# Replacements in an antibody Fv against a TPR protein from Onchocercidae

The target is a TPR_REGION domain-containing protein from Onchocercidae, possibly a single domain of it.

Target sequence: MEWRNELDLYESGLQVCPNNAKIHYNIAKIMADNGDINRATVNYINALRLNPTYENAMNNLANIYLKYDRNIEAEQLLRKAIKIRPSFAAAWMNLGLAQLAQKRYKVNI

Starting Fv: VH: QVQLVQSGAEVKKPGASVKVSCKASGYTFTKKSLHWVRQAPGQGLEWMGETIEAVDLTTYNEKFKGKATMTRDTSTSTAYMELSSLRSEDTAVYYCTITKSIAYGFEYWGQGTLVTVSS VL: DIVMTQTPLSLSVTPGQPASISCRSSQSLFDSGGSNYLEWYLQKPGQSPKLLIYKVTNRFSGVPDRFSGSGSGTDFTLKISRVEAEDVGVYYCFQRDVLPYTFGQGTKLEIK

The two are predicted to dock like this:
């Protein structure tokens, strides 16, 4: 598969530069796009371990959390991402979705 | 020299709660992630969850969601794990451990805290 | 959850003889150029666990060269070329590839 070749390249980069947060971020994107949500989650978390202010990783991890109804955790990440980059339109949109989902949860309980 | 010093052994009755502490020294507390691992008597190791201190992100093993609450106090470089609604099955040694780099595993471990739940 | 299955669960070895411990994962761990987050730990009697091997094959600092790790996919092996008395304890494999992270059930190594 073409995405597996790109993935192999990024993972070869990790052997050379094991502390590169962007490589973990890119691996996570590929895995999420191909349905491997568990490994995508681990790699977004690794990107955040290496770069705690990586607002794109926060937004994308929060998007995974939204898909699985982890709306409080998603909101926490999105508020951090917006604090780092207030112009981050996708993070503001996802924050709205997280807040709306929490209102739906409260109504259904 | 990195050290993780845990609070002493606890004996609790079913239904109580307990808060285990893990005091860190020899590294910048906010620069590492800290994990909790349990070991029931005569049993193997079980990963419970992790806090990435710099992001204030906690990831739980779903098995322990609702049972364990992992918190921290950065002013004292201390991690905490609270176990609620204790049952006899919660009797175990609880370890804190850190990873310095994601390339490595758990390089440094606390001495463990025995929590005994007896009726 | 990925189940990590160790064999044997108990091993009795004459000093100076080799030992081999197998760890099998219930699904393939990601293996592209040595990116597997597969580790081996030793817990000596009365002690906390200690890291031996990380990323399948790499000895952690201070670990003797008689310890070696190998494997890929679902099958991983820890070998001790010549067992010494200080090697007594319980050995665990551990994966950090997929949440939740999971240990094998452990292999107790004893001296005959």

The site is mostly helical, with hydrophobic residues such as Val42, Leu48 and Leu50 lying among charged ones such as Arg39 and Arg49. Binder residues carry H: or L: for the heavy or light chain, target residues have no prefix, and numbering is sequential along each chain. All structures and binding effects here are computed, not measured.

## H:I52L/H:A103D

H:I52L/H:A103D is predicted to make the binder more potent than the starting design. H:Leu52 keeps the isoleucine's contact with Arg49 and also reaches Leu48, while H:Asp103, like the alanine, only grazes Pro18. H:Ser33 gains a hydrogen bond to Arg49, although H:Val55 loses Leu48 and Lys80. A better fit around Arg49 may explain the gain, and this variant becomes the running best.

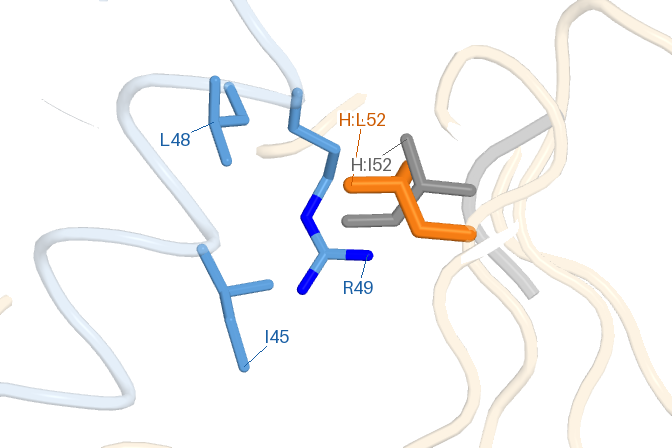
H:I52L beside Ile45, Leu48 and Arg49, with the old side chain gray, the new one orange and target residues blue. Here and below, any dashes link polar atoms that lie close in one sampled model; the text follows the consensus of the predictions, so the two can differ.

## H:I102Y/L:S35Q

Taken together, H:I102Y/L:S35Q appears to strongly disfavor binding in the model. H:Ile102 rests against Asn46, Arg49 and Leu50. The tyrosine leaves Arg49 and hydrogen-bonds to His24 and Asn46, while light-chain position 35 stays at the edge of Leu14. The ring may be too bulky here despite its new bonds. Neither replacement is kept.

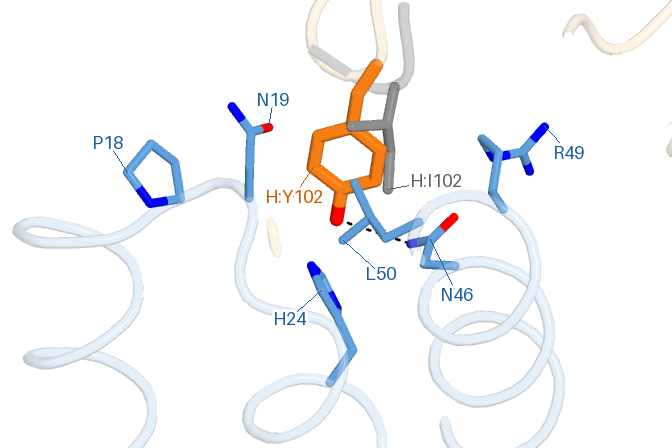
H:I102Y with His24, Asn46, Arg49 and Leu50.

## L:L29K/L:S35T

For variant L:L29K/L:S35T, predicted affinity roughly matches the running best. The two positions give up faint contacts with Arg39 and Leu14, respectively. The L:Ser28 backbone hydrogen bond to Arg39 also goes, perhaps offset by new packing of L:Phe30 against Trp3, Asn34 and Asp36. The running best stands.

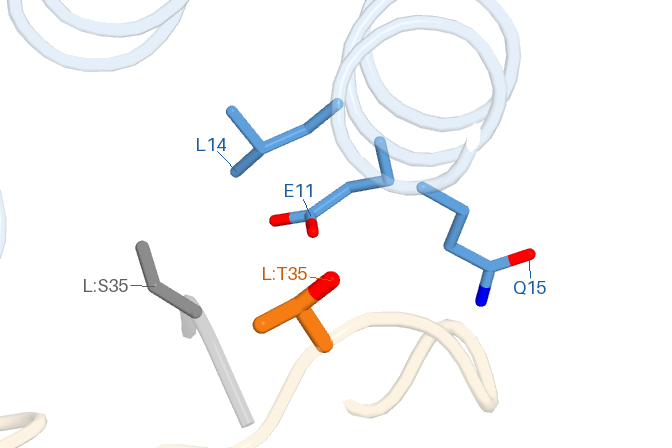
L:S35T near Glu11, Leu14 and Gln15, with the old binder laid onto the new pose.

## H:V55I/H:T99Q/H:I102V

With H:V55I/H:T99Q/H:I102V, computed binding improves over the running best. The longer H:Ile55 keeps Pro52 and recovers both the Leu48 contact and the backbone hydrogen bond to Lys80. H:Val102 holds Asn46 and Leu50 but leaves Arg49, which position 99 still only brushes. L:Asp97 gains a salt bridge to Arg39. Fuller hydrophobic coverage of Leu48 plausibly helps, though no replacement is tested alone. All three carry forward.

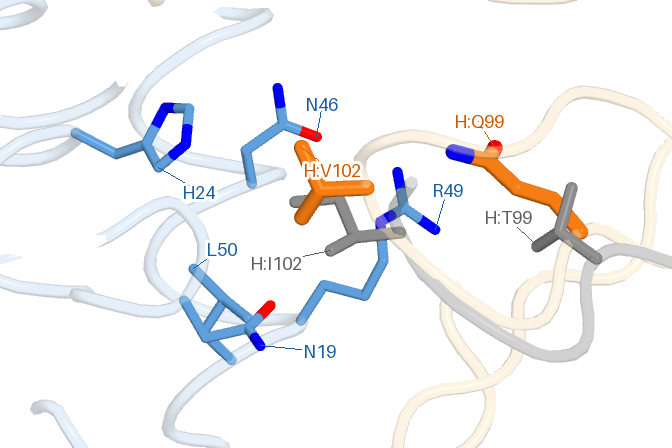
H:I102V and H:T99Q with His24, Asn46, Arg49 and Leu50.

## L:G33I/L:L99R/L:Y101L

The predicted consequence of L:G33I/L:L99R/L:Y101L is much worse binding. Beforehand, L:Leu99 covers Thr41 and Val42, L:Tyr101 also meets Val42, and L:Gly33 skims Glu11, Leu14 and Gln15. The variant cannot be placed reliably on the target, so its contacts are unknown. Disrupting the cover over Val42 with a charged side chain is one possible cause. The variant is dropped.

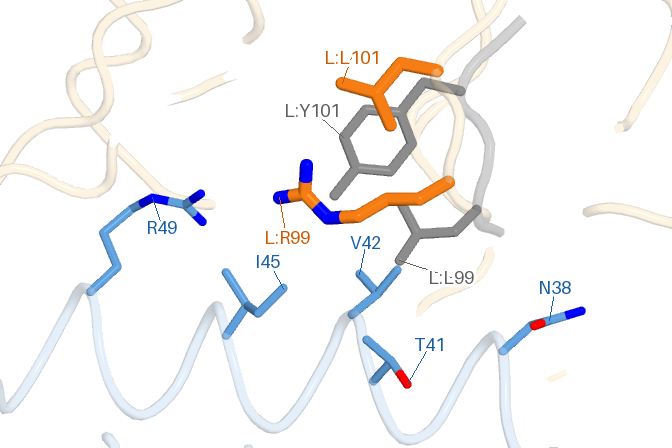
L:L99R and L:Y101L with Asn38, Thr41, Val42 and Ile45.

## H:S33D/H:Q99E

H:S33D/H:Q99E is expected to leave the binder far less potent than the running best. H:Ser33 hydrogen-bonds to Arg49 and H:Gln99 lies near it, so acids might seem complementary. Instead the pose changes: H:Asp33 engages Gln76 and Lys80, and H:Glu99 has no stable partner. With H:Glu50 already paired to Arg49, more negative charge may be hard to accommodate. Neither is kept.

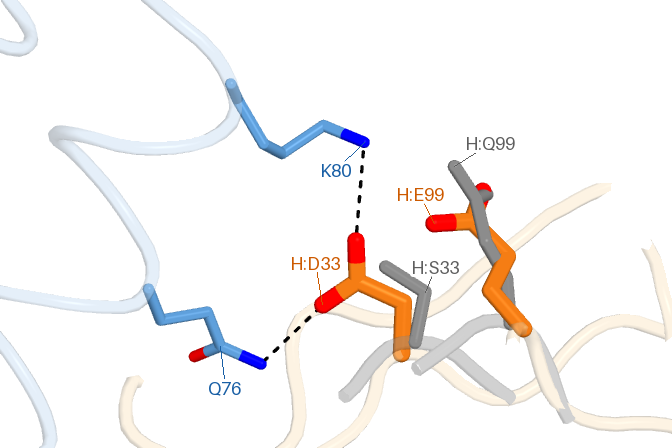
H:S33D and H:Q99E with Gln76 and Lys80, the old binder laid onto the new pose.

## H:V102S/H:D103L

As a pair, H:V102S/H:D103L appears to disfavor computed binding. H:Ser102 keeps Asn46 but loses the valine's contact with Leu50, while H:Leu103 settles more firmly on Pro18 than the aspartate does. A small polar side chain probably serves Leu50 poorly, and the added packing seems not to compensate. The running best is unchanged.

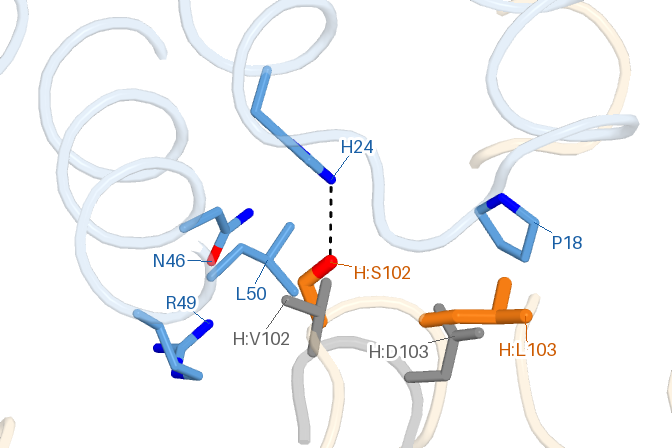
H:V102S and H:D103L with Pro18, Asn46 and Leu50.

## H:E50I/H:L57A/L:G33K

For variant H:E50I/H:L57A/L:G33K, predicted affinity falls sharply. H:Ile50 trades the glutamate's salt bridge with Arg49 for packing against Ile45, and H:Ala57 scarcely reaches Leu77, which the leucine covers. L:Lys33 remains peripheral, near Gln15. Losing the arginine's charge partner is a likely cost, but it cannot be separated from the other changes. All three are discarded.

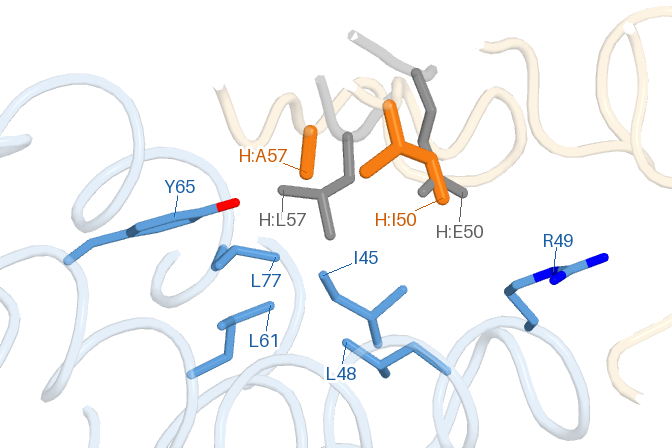
H:L57A and H:E50I with Ile45, Arg49, Tyr65 and Leu77.

## L:F30D/L:G34L

With L:F30D/L:G34L, modelled binding improves over the running best. L:Phe30 lies against Leu7, Glu11, Ile27 and Met31, whereas the aspartate only grazes Arg39. L:Asp97 also loses its salt bridge to Arg39. However, L:Leu34 packs against Ile23 and Ile27, where the glycine merely skims Gln15. This new hydrophobic contact may outweigh the losses. Both replacements carry forward.

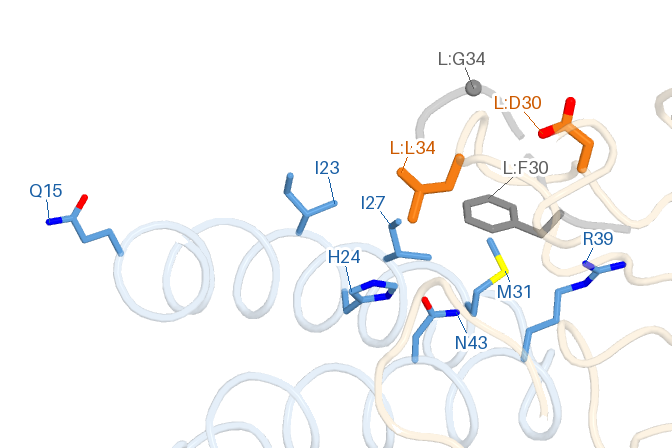
L:F30D and L:G34L with Ile23, Ile27, Met31 and Arg39.

## H:S33A/L:G33N/L:D97N

The computed effect of H:S33A/L:G33N/L:D97N is weaker binding. H:Ala33 lacks the hydroxyl and loses the hydrogen bond to Arg49. Light-chain position 33 has no lasting contact either way, and position 97 stays loosely near Asn38, Arg39 and Val42. The missing hydrogen bond is the most visible candidate for the cost. The variant is set aside.

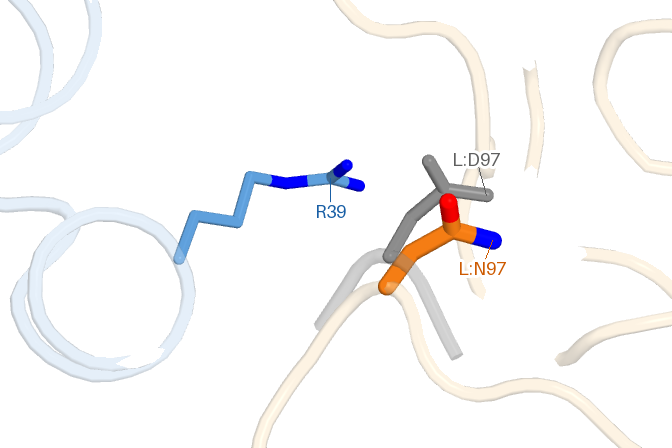
L:D97N beside Arg39.

## H:L57Y/L:S28W/L:V98L

H:L57Y/L:S28W/L:V98L is predicted to render the binder less potent than the running best. H:Leu57 leans on Tyr65, while the tyrosine hydrogen-bonds to it and reaches Leu77 and Lys80. Both light-chain positions keep their contacts around Arg39. Elsewhere, H:Ile55 loses its packing with Leu48, as does L:Leu99 with Asn38, so the added bulk may displace useful neighbors. None is kept.

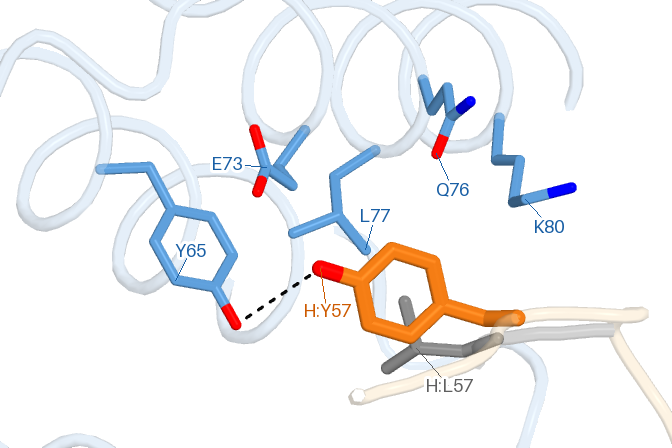
H:L57Y with Tyr65, Leu77 and Lys80, the old binder laid onto the new pose.

## H:A54L/L:Y37I

Taken together, H:A54L/L:Y37I appears to disfavor modelled binding. H:Leu54 meets Pro52 just as the alanine does. L:Ile37 loses the tyrosine's packing against His24, and H:Leu57 slips off Tyr65. These losses may outweigh a new hydrogen bond from L:Ser32 to Glu11. The running best stands.

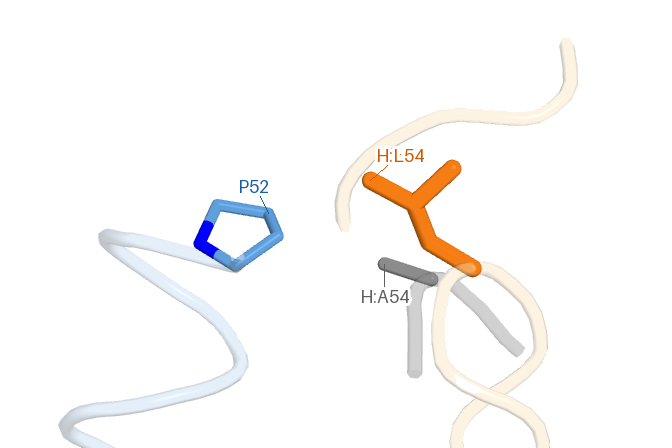
H:A54L beside Pro52, with the old binder laid onto the new pose.

## H:S33A/L:D97N

For variant H:S33A/L:D97N, predicted affinity decreases relative to the running best. The hydrogen bond from H:Ser33 to Arg49 disappears again, while L:Asn97 stays marginal near Arg39 and Val42. These two replacements therefore carry a penalty even without L:G33N, and they are dropped.

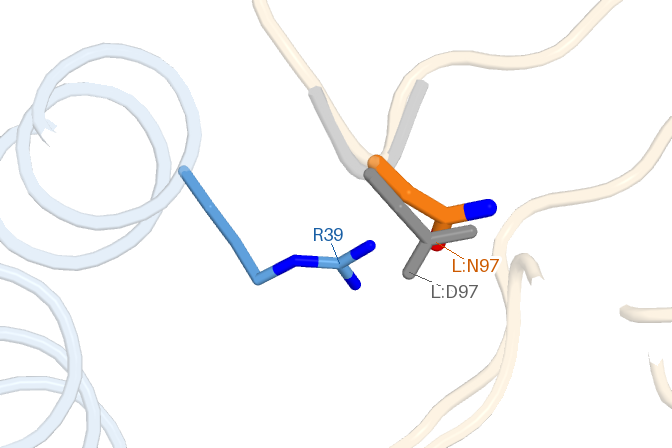
L:D97N with Arg39.

## L:R96Y/L:D97L

With L:R96Y/L:D97L, computed binding deteriorates greatly. Position 96 only brushes Val42 either way, and L:Leu97 presses on Arg39 more closely than the aspartate does. Meanwhile, backbone hydrogen bonds from L:Ser28 to Arg39 and from L:Leu99 to Asn38 are lost, suggesting that the light-chain loops sit less well on this helix. Neither replacement is kept.

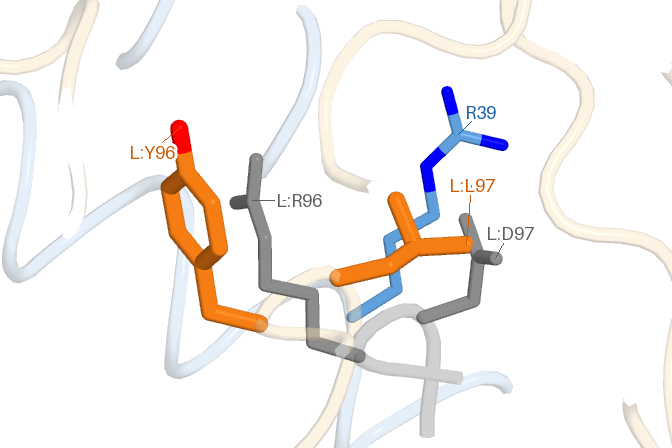
L:D97L and L:R96Y with Arg39.

## H:L34I/H:K100P/L:D97N

Under H:L34I/H:K100P/L:D97N, predicted binding roughly holds. Neither heavy-chain position has a stable target contact before or after, and L:Asn97 remains peripheral. This points to H:S33A as the likelier cost in H:S33A/L:D97N, although compensation here cannot be excluded. The running best is unchanged.

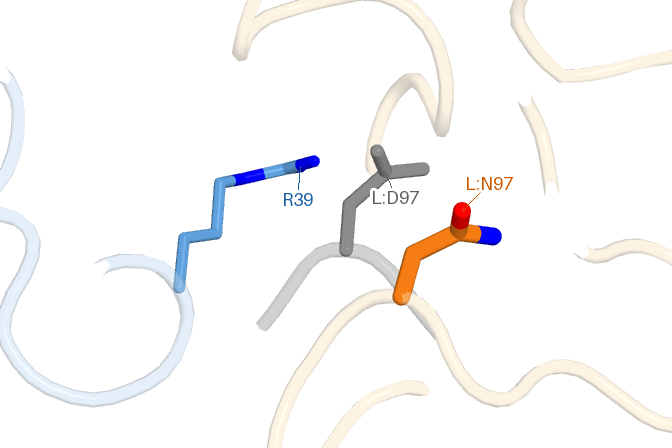
L:D97N next to Arg39.

## The overall best design

The best design combines H:I52L/H:V55I/H:T99Q/H:I102V/H:A103D with L:F30D/L:G34L. Its predicted binding is far better than the start's, and its interface is modelled with confidence.

Final Fv: VH: QVQLVQSGAEVKKPGASVKVSCKASGYTFTKKSLHWVRQAPGQGLEWMGETLEAIDLTTYNEKFKGKATMTRDTSTSTAYMELSSLRSEDTAVYYCTIQKSVDYGFEYWGQGTLVTVSS VL: DIVMTQTPLSLSVTPGQPASISCRSSQSLDDSGLSNYLEWYLQKPGQSPKLLIYKVTNRFSGVPDRFSGSGSGTDFTLKISRVEAEDVGVYYCFQRDVLPYTFGQGTKLEIK

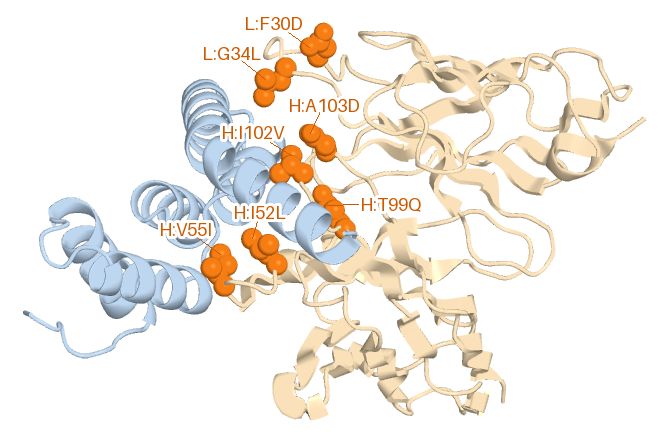
The whole final complex, with the target pale blue, the binder pale orange and side chains that differ from the start as orange spheres.

## What this target wants

The predictions favor giving Arg49 a salt bridge from H:Glu50 and a hydrogen bond from the small, neutral H:Ser33. Around them, they favor medium-sized aliphatic side chains: H:Leu52 and H:Ile55 over Leu48, H:Leu57 against Tyr65, and H:Val102 on Asn46 and Leu50.

On the light chain, they favor hydrophobic L:Leu34 on Ile23 and Ile27, aromatic L:Tyr37 on His24, and L:Leu99 with L:Tyr101 over Val42. Backbone hydrogen bonds hold Asn38 and Arg39, and acidic L:Asp31 pairs with Arg39.

Because the replacements come in groups, advice on single positions is inferred. The predictions argue against tyrosine or serine at heavy-chain position 102, removing Arg49's polar partners, adding a pair of acids beside them, and disturbing the light-chain loop at positions 96 to 101 with extra bulk or positive charge. New contacts alone do not ensure better predicted binding.